# Substitutions in a minibinder directed at a DUF2312 protein

The target was a DUF2312 domain-containing protein from Gammaproteobacteria.

Target sequence: MTENERLAERFEELDARISGLEAQLTESTELSIDQTLPEASAIARDLLRAYAEHGGKDMPDTDDLLETQKAFVKGDPSLNAVRDNVRELVYYRNCIDMDRRDALPKAAERMAVRTARHIYLYLRTRAAQEGRLD

Starting minibinder sequence: SVEELVELALRGDRKFAERARKIISDPELLEREAEELANYLAEKYKVPLELAENVVDLGIDRFGYPPPRNDSEIIAKFAGNIRGLEELSQ

Predicted starting complex, target first:
Amino acid sequence: MTENERLAERFEELDARISGLEAQLTESTELSIDQTLPEASAIARDLLRAYAEHGGKDMPDTDDLLETQKAFVKGDPSLNAVRDNVRELVYYRNCIDMDRRDALPKAAERMAVRTARHIYLYLRTRAAQEGRLD
Amino acid sequence: SVEELVELALRGDRKFAERARKIISDPELLEREAEELANYLAEKYKVPLELAENVVDLGIDRFGYPPPRNDSEIIAKFAGNIRGLEELSQ
């Protein structure tokens, strides 16, 4: 399996994980940020890692989304295009950790999932433009 | 016009927030304007329609579900996502 085929397969796996969250939101109006944010953050981390490693970047061995984002943009300022999307997820986590849920948007559980969907669509589009998914 | 709406957002004009809330308050108008905006962004920036649709949906969520009020920040986030599409178009 080529490196491009591995990246495409990984994007399909991550798309399926996002679709799973979206289905849960459709089935229940009672989901909370506590139920969606951990998986949305993990998906975002895994998206950044997959894209960067396929591009030849040496990514740190960390599970932390913020640390992954810092390594992701290093040396390539055009990748700042998703920085604010990633930092929004980190902001939601910080609000929860600091007991400042009043600072969250009302539909934060939904926004977390849509943010992960955006990061996926953006990076997949860019990878396709770069000929990385053939 | 959706062209004018996008230009308001990119300029950071607070009139964007006023117009977005008027659109969001009318379900039939929202459906038509959201579709038209997504098609406009996809065509203008040569990106997949699904990506443009998600940019619009994020904007709708930020204005339509009563978040803590900070119109300037919300406008900047929507404009930032549009500039991300512009980056892909270049």

All structures and binding outcomes described here were computational predictions, and none was measured in an assay.

1. Pro68→Leu appeared to impair predicted binding severely. Neither side chain, in the binder's fifth helix, made steady contact with the target. Yet the binder shifted: its Asn54 lost a hydrogen bond to the backbone of target Arg114, and its Asp61 stopped packing against target Met111 and Arg114. Proline may have acted indirectly, by constraining the backbone that positioned these residues. The starting design remained the current lead.

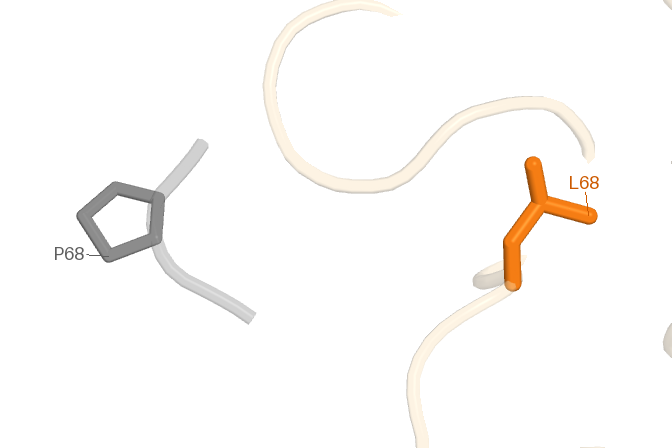
Pro68→Leu, with the old binder laid onto the new pose and no target residue near enough to draw; close-ups show old side chains in gray, new ones in orange and target residues in blue. Here and below, any dashes link polar atoms that lie close in one sampled model; the text counts only contacts that most of the models share.

2. The Leu51→Tyr variant showed much poorer predicted binding and was set aside. In the binder's fourth helix, leucine had rested against target Leu121, Tyr122 and Thr125; tyrosine exchanged Thr125 for His118. Binder Pro48 also left Thr125, and the backbone of binder Gly84 lost its hydrogen bond to target Tyr122. The larger ring probably disturbed a closely fitted hydrophobic patch.

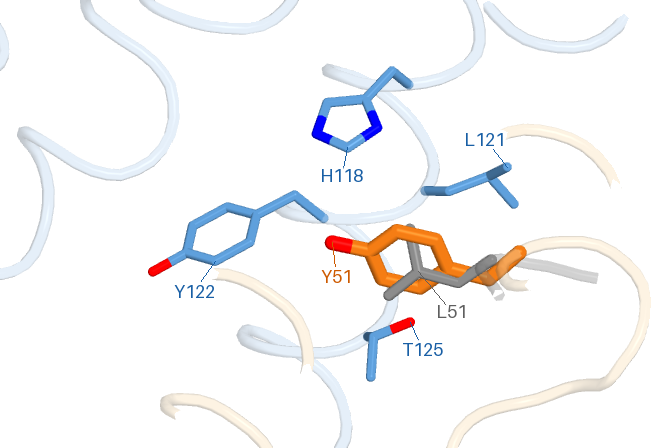
Leu51→Tyr beside target His118, Leu121, Tyr122 and Thr125.

3. Arg62→Tyr was evaluated for its effect on binding, and the prediction was favorable. This fourth-helix position gave up a salt bridge to target Glu88 and instead packed against target Met111. Binder Arg69 gained contact with target Tyr91, while binder Leu51 drew away from Thr125. An aromatic face against methionine plausibly offered more than a flexible ion pair competing with water. The variant became the current lead.

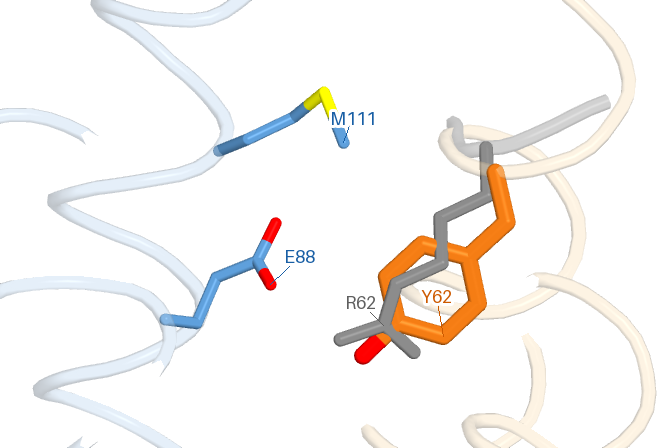
Arg62→Tyr with target Glu88 and Met111.

4. Asn54→His was classed as neutral for predicted affinity. Histidine preserved this fourth-helix residue's hydrogen bond to the backbone of target Arg114 and its packing against Arg117 and Leu121. It added a hydrogen bond to target His118 and packing against Arg114 and His118. It seemed an adequate polar substitute, but the extra contacts brought no evident advantage, and Asn54 was kept.

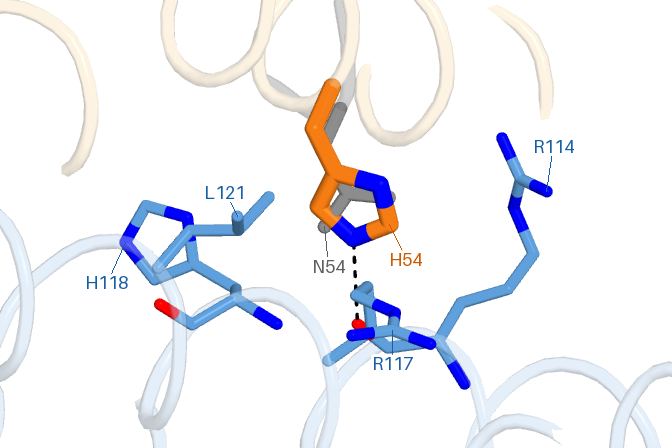
Asn54→His among target Arg114, Arg117, His118 and Leu121.

5. Predicted binding strength for Leu58→Asp was lower than for the current lead. Leucine, one helical turn beyond position 54, had packed against target Arg114 and His118. Aspartate touched only Arg114 and formed no salt bridge with it, while binder Leu51 lost contact with target Tyr122. New hydrogen bonds from binder Tyr62 and Tyr65 did not compensate. The site apparently needed nonpolar surface despite the nearby positive charge, and leucine stayed.

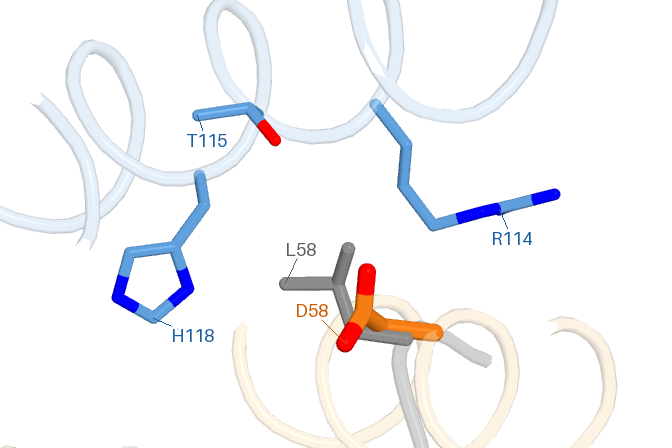
Leu58→Asp near target Arg114, Thr115 and His118.

6. Leu88→Tyr appeared to weaken modelled binding greatly and was not adopted. Near the end of the binder's fifth helix, leucine had nestled against target Tyr122, Thr125, Arg126 and Gln129, with a backbone hydrogen bond to Gln129. Tyrosine lost that bond and the Thr125 contact, and the bond from binder Gly84 to Tyr122 also disappeared. A long, flat ring seemed a poor match for this site.

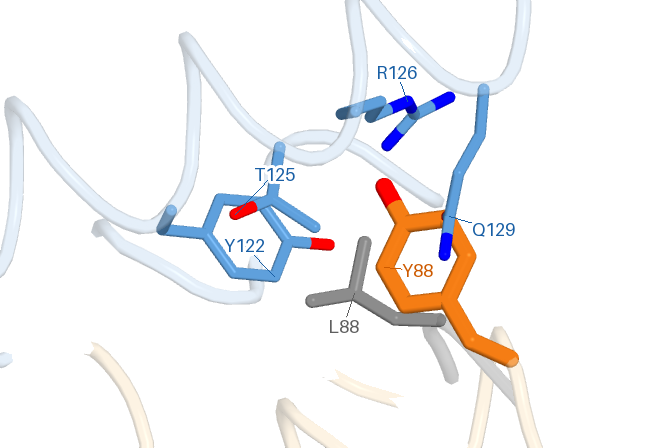
Leu88→Tyr against target Tyr122, Thr125, Arg126 and Gln129.

7. The Leu88→Asn variant showed far poorer computed binding, so leucine was retained. Of leucine's partners, asparagine kept only target Tyr122, and the Gly84 hydrogen bond was again lost. The backbone of binder Lys46 picked up a bond to target Gln129 without rescuing the design. Taken with the tyrosine result, this suggested that the position required both leucine's shape and its nonpolar character.

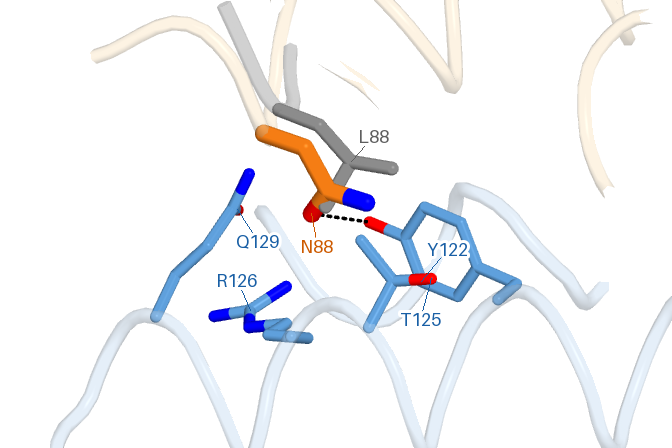
Leu88→Asn with target Tyr122, Thr125, Arg126 and Gln129.

8. For Tyr62→Trp, the predicted effect on binding was neutral. Tryptophan packed against target Met111 as tyrosine had, and binder Tyr65 gained contact with target Lys106. Either aromatic ring evidently served, which implied that the tyrosine hydroxyl was dispensable and that more bulk added little. The current lead kept Tyr62.

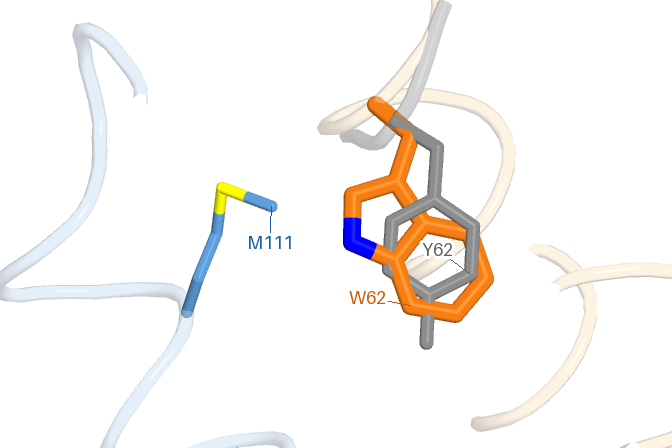
Tyr62→Trp beside target Met111.

9. Leu51→Val was predicted to be strongly affinity-reducing and was discarded. In the current lead, leucine touched target Leu121 and Tyr122, whereas valine reached only Leu121. Binder Leu88 also lost its packing against target Gln129, although binder Glu87 gained a hydrogen bond to Tyr122. Valine is shorter and less suited to a helix; it probably underfilled the space that tyrosine had crowded.

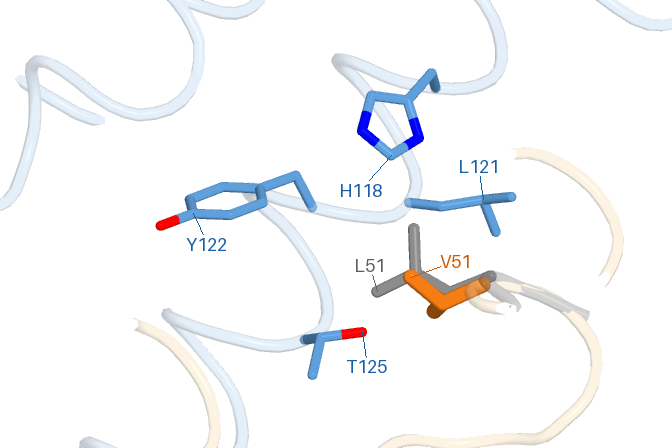
Leu51→Val near target His118, Leu121, Tyr122 and Thr125.

10. Predicted binding strength for Asn81→His was about level with the current lead. Asparagine, in the binder's fifth helix, had hydrogen-bonded to target Asn85 and packed against His118, while histidine only grazed them. These interactions therefore seemed to contribute little, as is common when water can replace a polar partner. Asn81 remained.

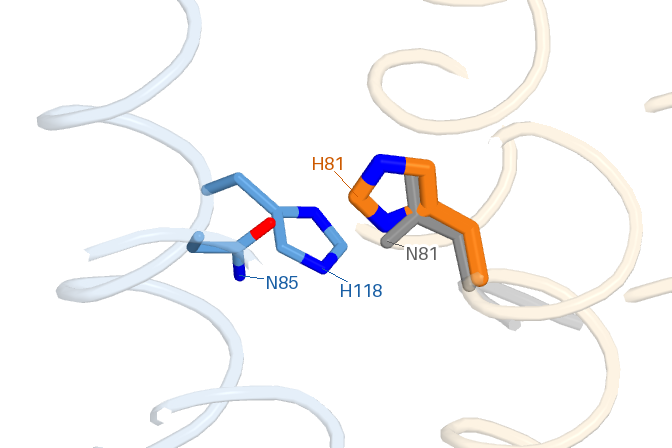
Asn81→His with target Asn85 and His118.

11. Asn54→Tyr appeared to impair predicted binding and was not carried forward. Tyrosine packed against target Arg114, Arg117, His118 and Leu121, much as histidine had, but lacked the hydrogen bond to the Arg114 backbone. Since both asparagine and histidine made that bond, a compact donor seemed more valuable here than broader packing, although tyrosine's bulk could also have contributed.

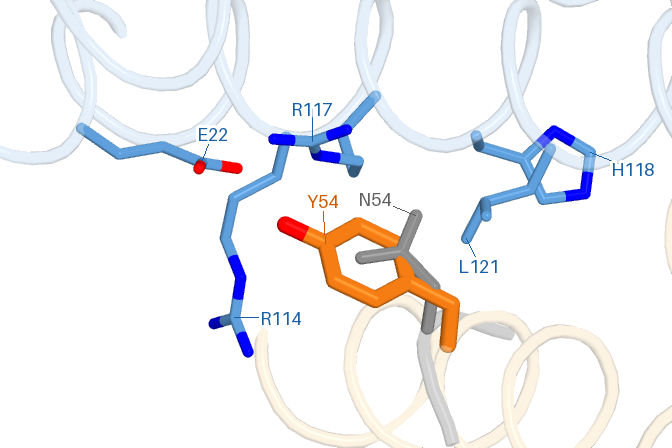
Asn54→Tyr among target Glu22, Arg114, Arg117, His118 and Leu121.

12. The Leu85→Asp variant showed drastically poorer predicted binding and was dropped. Binder Leu85, in the fifth helix, had no persistent target contact, and the variant could not be placed on the target with confidence, so contacts did not explain the result. One possibility was that a charge in place of leucine unsettled the helix carrying binder Gly84 and Leu88.

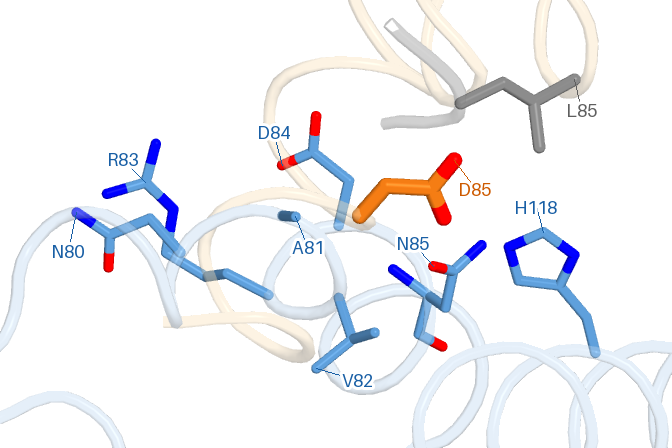
Leu85→Asp laid onto the earlier design's pose, with target residues Asn80 through Asn85 and His118.

13. Arg69→Asn was assessed next, and the computed verdict was neutral. Early in the binder's fifth helix, arginine had formed a salt bridge with target Glu88 and leaned against Tyr91; asparagine made no lasting contact. As at position 62, an ion pair with Glu88 seemed expendable. The current lead retained Arg69.

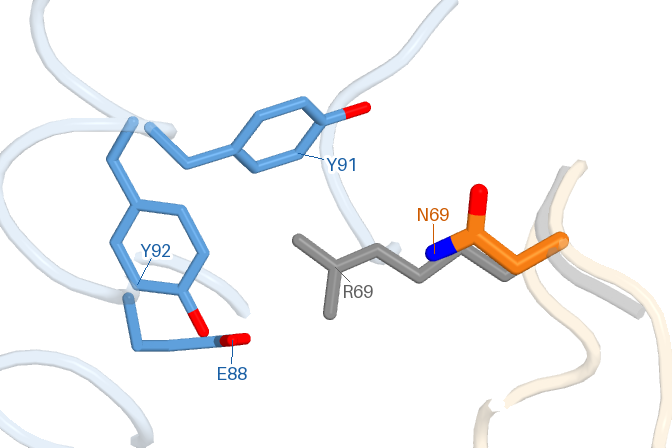
Arg69→Asn near target Glu88, Tyr91 and Tyr92.

14. Gly84→Pro was classed as sharply reducing predicted affinity, and glycine stayed. The backbone hydrogen bond to target Tyr122 vanished, and proline found no steady partner. The binder shifted, separating its Glu50 from target Leu121 and its Tyr65 from target Ala107 and Arg110. Proline lacks an amide hydrogen and distorts helices, so it probably spoiled the close approach that glycine allowed.

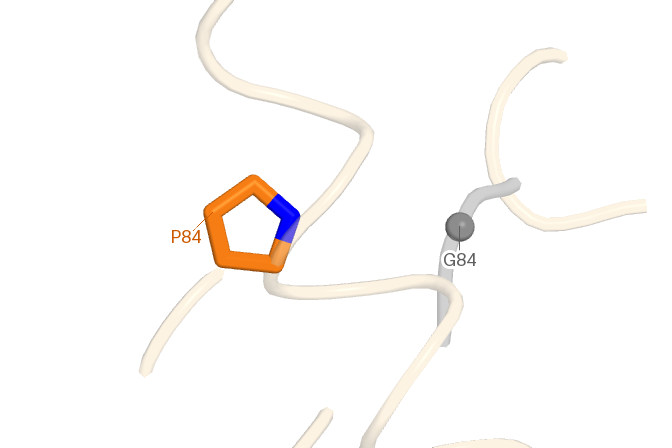
Gly84→Pro, with the old binder laid onto the new pose and no target residue within drawing range.

15. Predicted binding strength for Pro66→Tyr was higher than for the current lead. From the loop between the binder's fourth and fifth helices, proline had merely brushed target Lys106. Tyrosine packed against target Pro105 and Met111 and hydrogen-bonded to Glu88, apparently suiting a nonpolar surface with an acidic neighbor. Binder Tyr65 gained packing and a backbone-to-backbone hydrogen bond with Lys106, while binder Asp61 and Tyr65 gave up their respective salt bridge and packing with target Arg110. The variant, which also carried Tyr62, became the current lead.

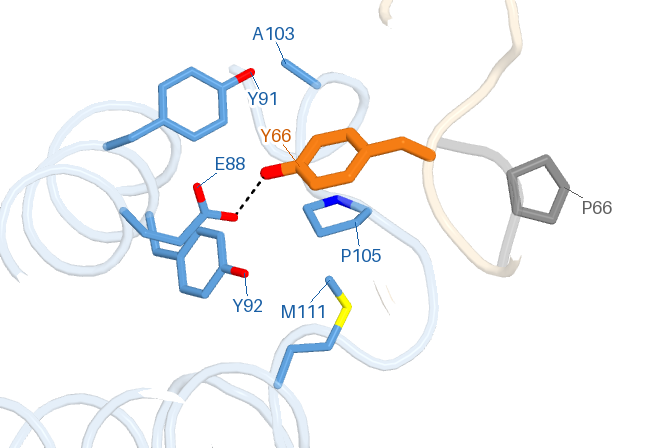
Pro66→Tyr among target Glu88, Tyr91, Tyr92, Ala103, Pro105 and Met111.

16. Tyr62→Val appeared to diminish modelled binding and was rejected. With Tyr66 present, binder Tyr62 made only glancing contact with target Asn85, Glu88 and Met111, and valine only with Met111. Binder Asp61 even regained its salt bridge to target Arg110. These changes explained the decline poorly; an aromatic ring may have supported nearby binder residues, or valine may have strained the helix.

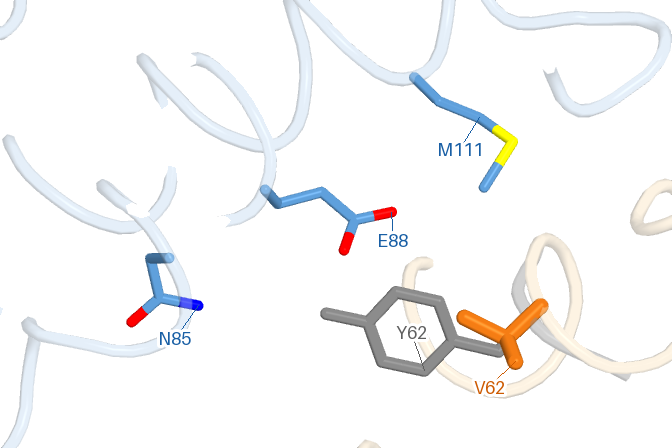
Tyr62→Val with target Asn85, Glu88 and Met111.

17. The Asp57→Ala variant showed essentially unchanged predicted binding. Alanine preserved this fourth-helix position's packing against target Arg114 but could not form aspartate's salt bridge. Binder Asp61 also paired with Arg114 in the current lead, which may have made the charge at position 57 redundant. Aspartate was left in place.

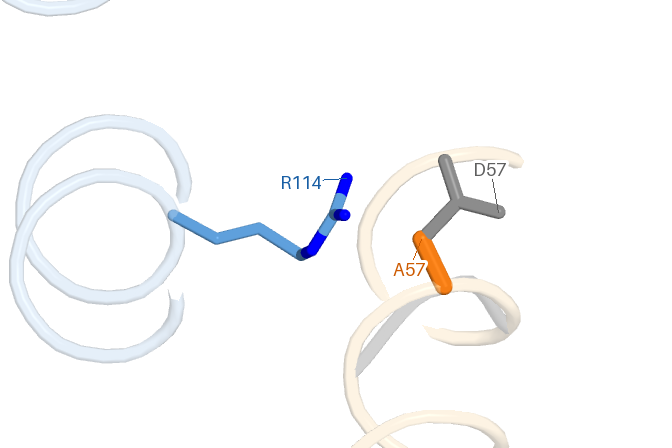
Asp57→Ala beside target Arg114.

18. For Leu88→Glu, the predicted effect on binding was highly unfavorable, and the substitution was not kept. Leucine had held its contacts with target Tyr122, Thr125, Arg126 and Gln129, but the glutamate variant yielded no reliable binding geometry. Despite the nearby arginine, a carboxylate was presumably costly to bury, consistent with the preference for leucine over tyrosine and asparagine.

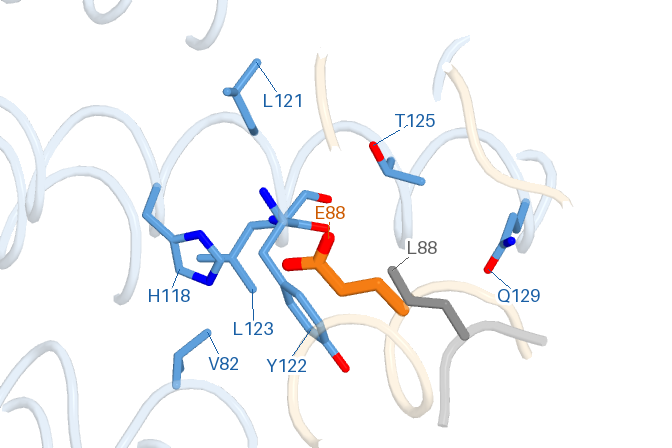
Leu88→Glu laid onto the earlier design's pose, with target Val82, His118, Leu121, Tyr122, Leu123, Thr125 and Gln129.

The best design overall carried Arg62→Tyr + Pro66→Tyr. It was predicted to bind better than the starting design, and its interface was modelled with confidence.

Final minibinder sequence: SVEELVELALRGDRKFAERARKIISDPELLEREAEELANYLAEKYKVPLELAENVVDLGIDYFGYYPPRNDSEIIAKFAGNIRGLEELSQ

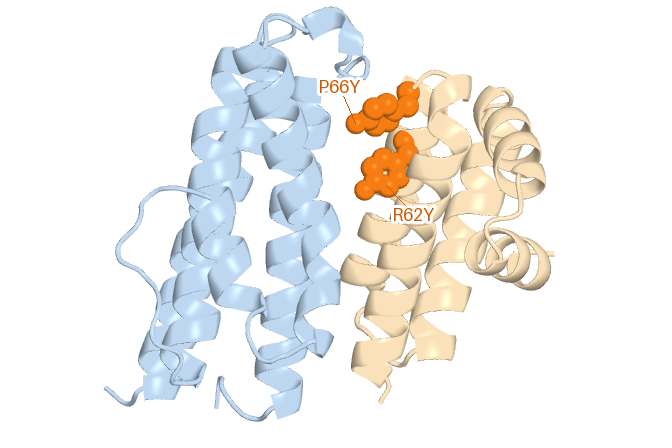
The whole final complex, with the target in pale blue, the binder in pale orange and the side chains that differ from the start as orange spheres.

Taken together, the predictions favored a close nonpolar fit along the target helix running from Met111 to Gln129. Binder Leu51 and Leu88 covered the patch around target Leu121, Tyr122 and Thr125, and no replacement tried for either was tolerated. Binder Gly84 bonded to Tyr122 through its backbone, and Leu58 supplied nonpolar packing against target Arg114 and His118. Binder position 54 was best served by a compact hydrogen-bond donor, asparagine or histidine, directed at the Arg114 backbone.

Near target Met111, the predictions favored aromatic side chains: tyrosine or tryptophan at binder position 62, and tyrosine at 66, where it also reached target Pro105 and Glu88. The salt bridges from binder positions 57 and 69 and the hydrogen bond from 81 were individually dispensable. The predictions argued against acidic residues at binder positions 58, 85 and 88, tyrosine at 51, 54 and 88, asparagine at 88, valine at 51 and 62, and proline at 84. They also favored retaining binder Pro68 and Leu85, whose replacement was damaging even though neither made steady contact with the target.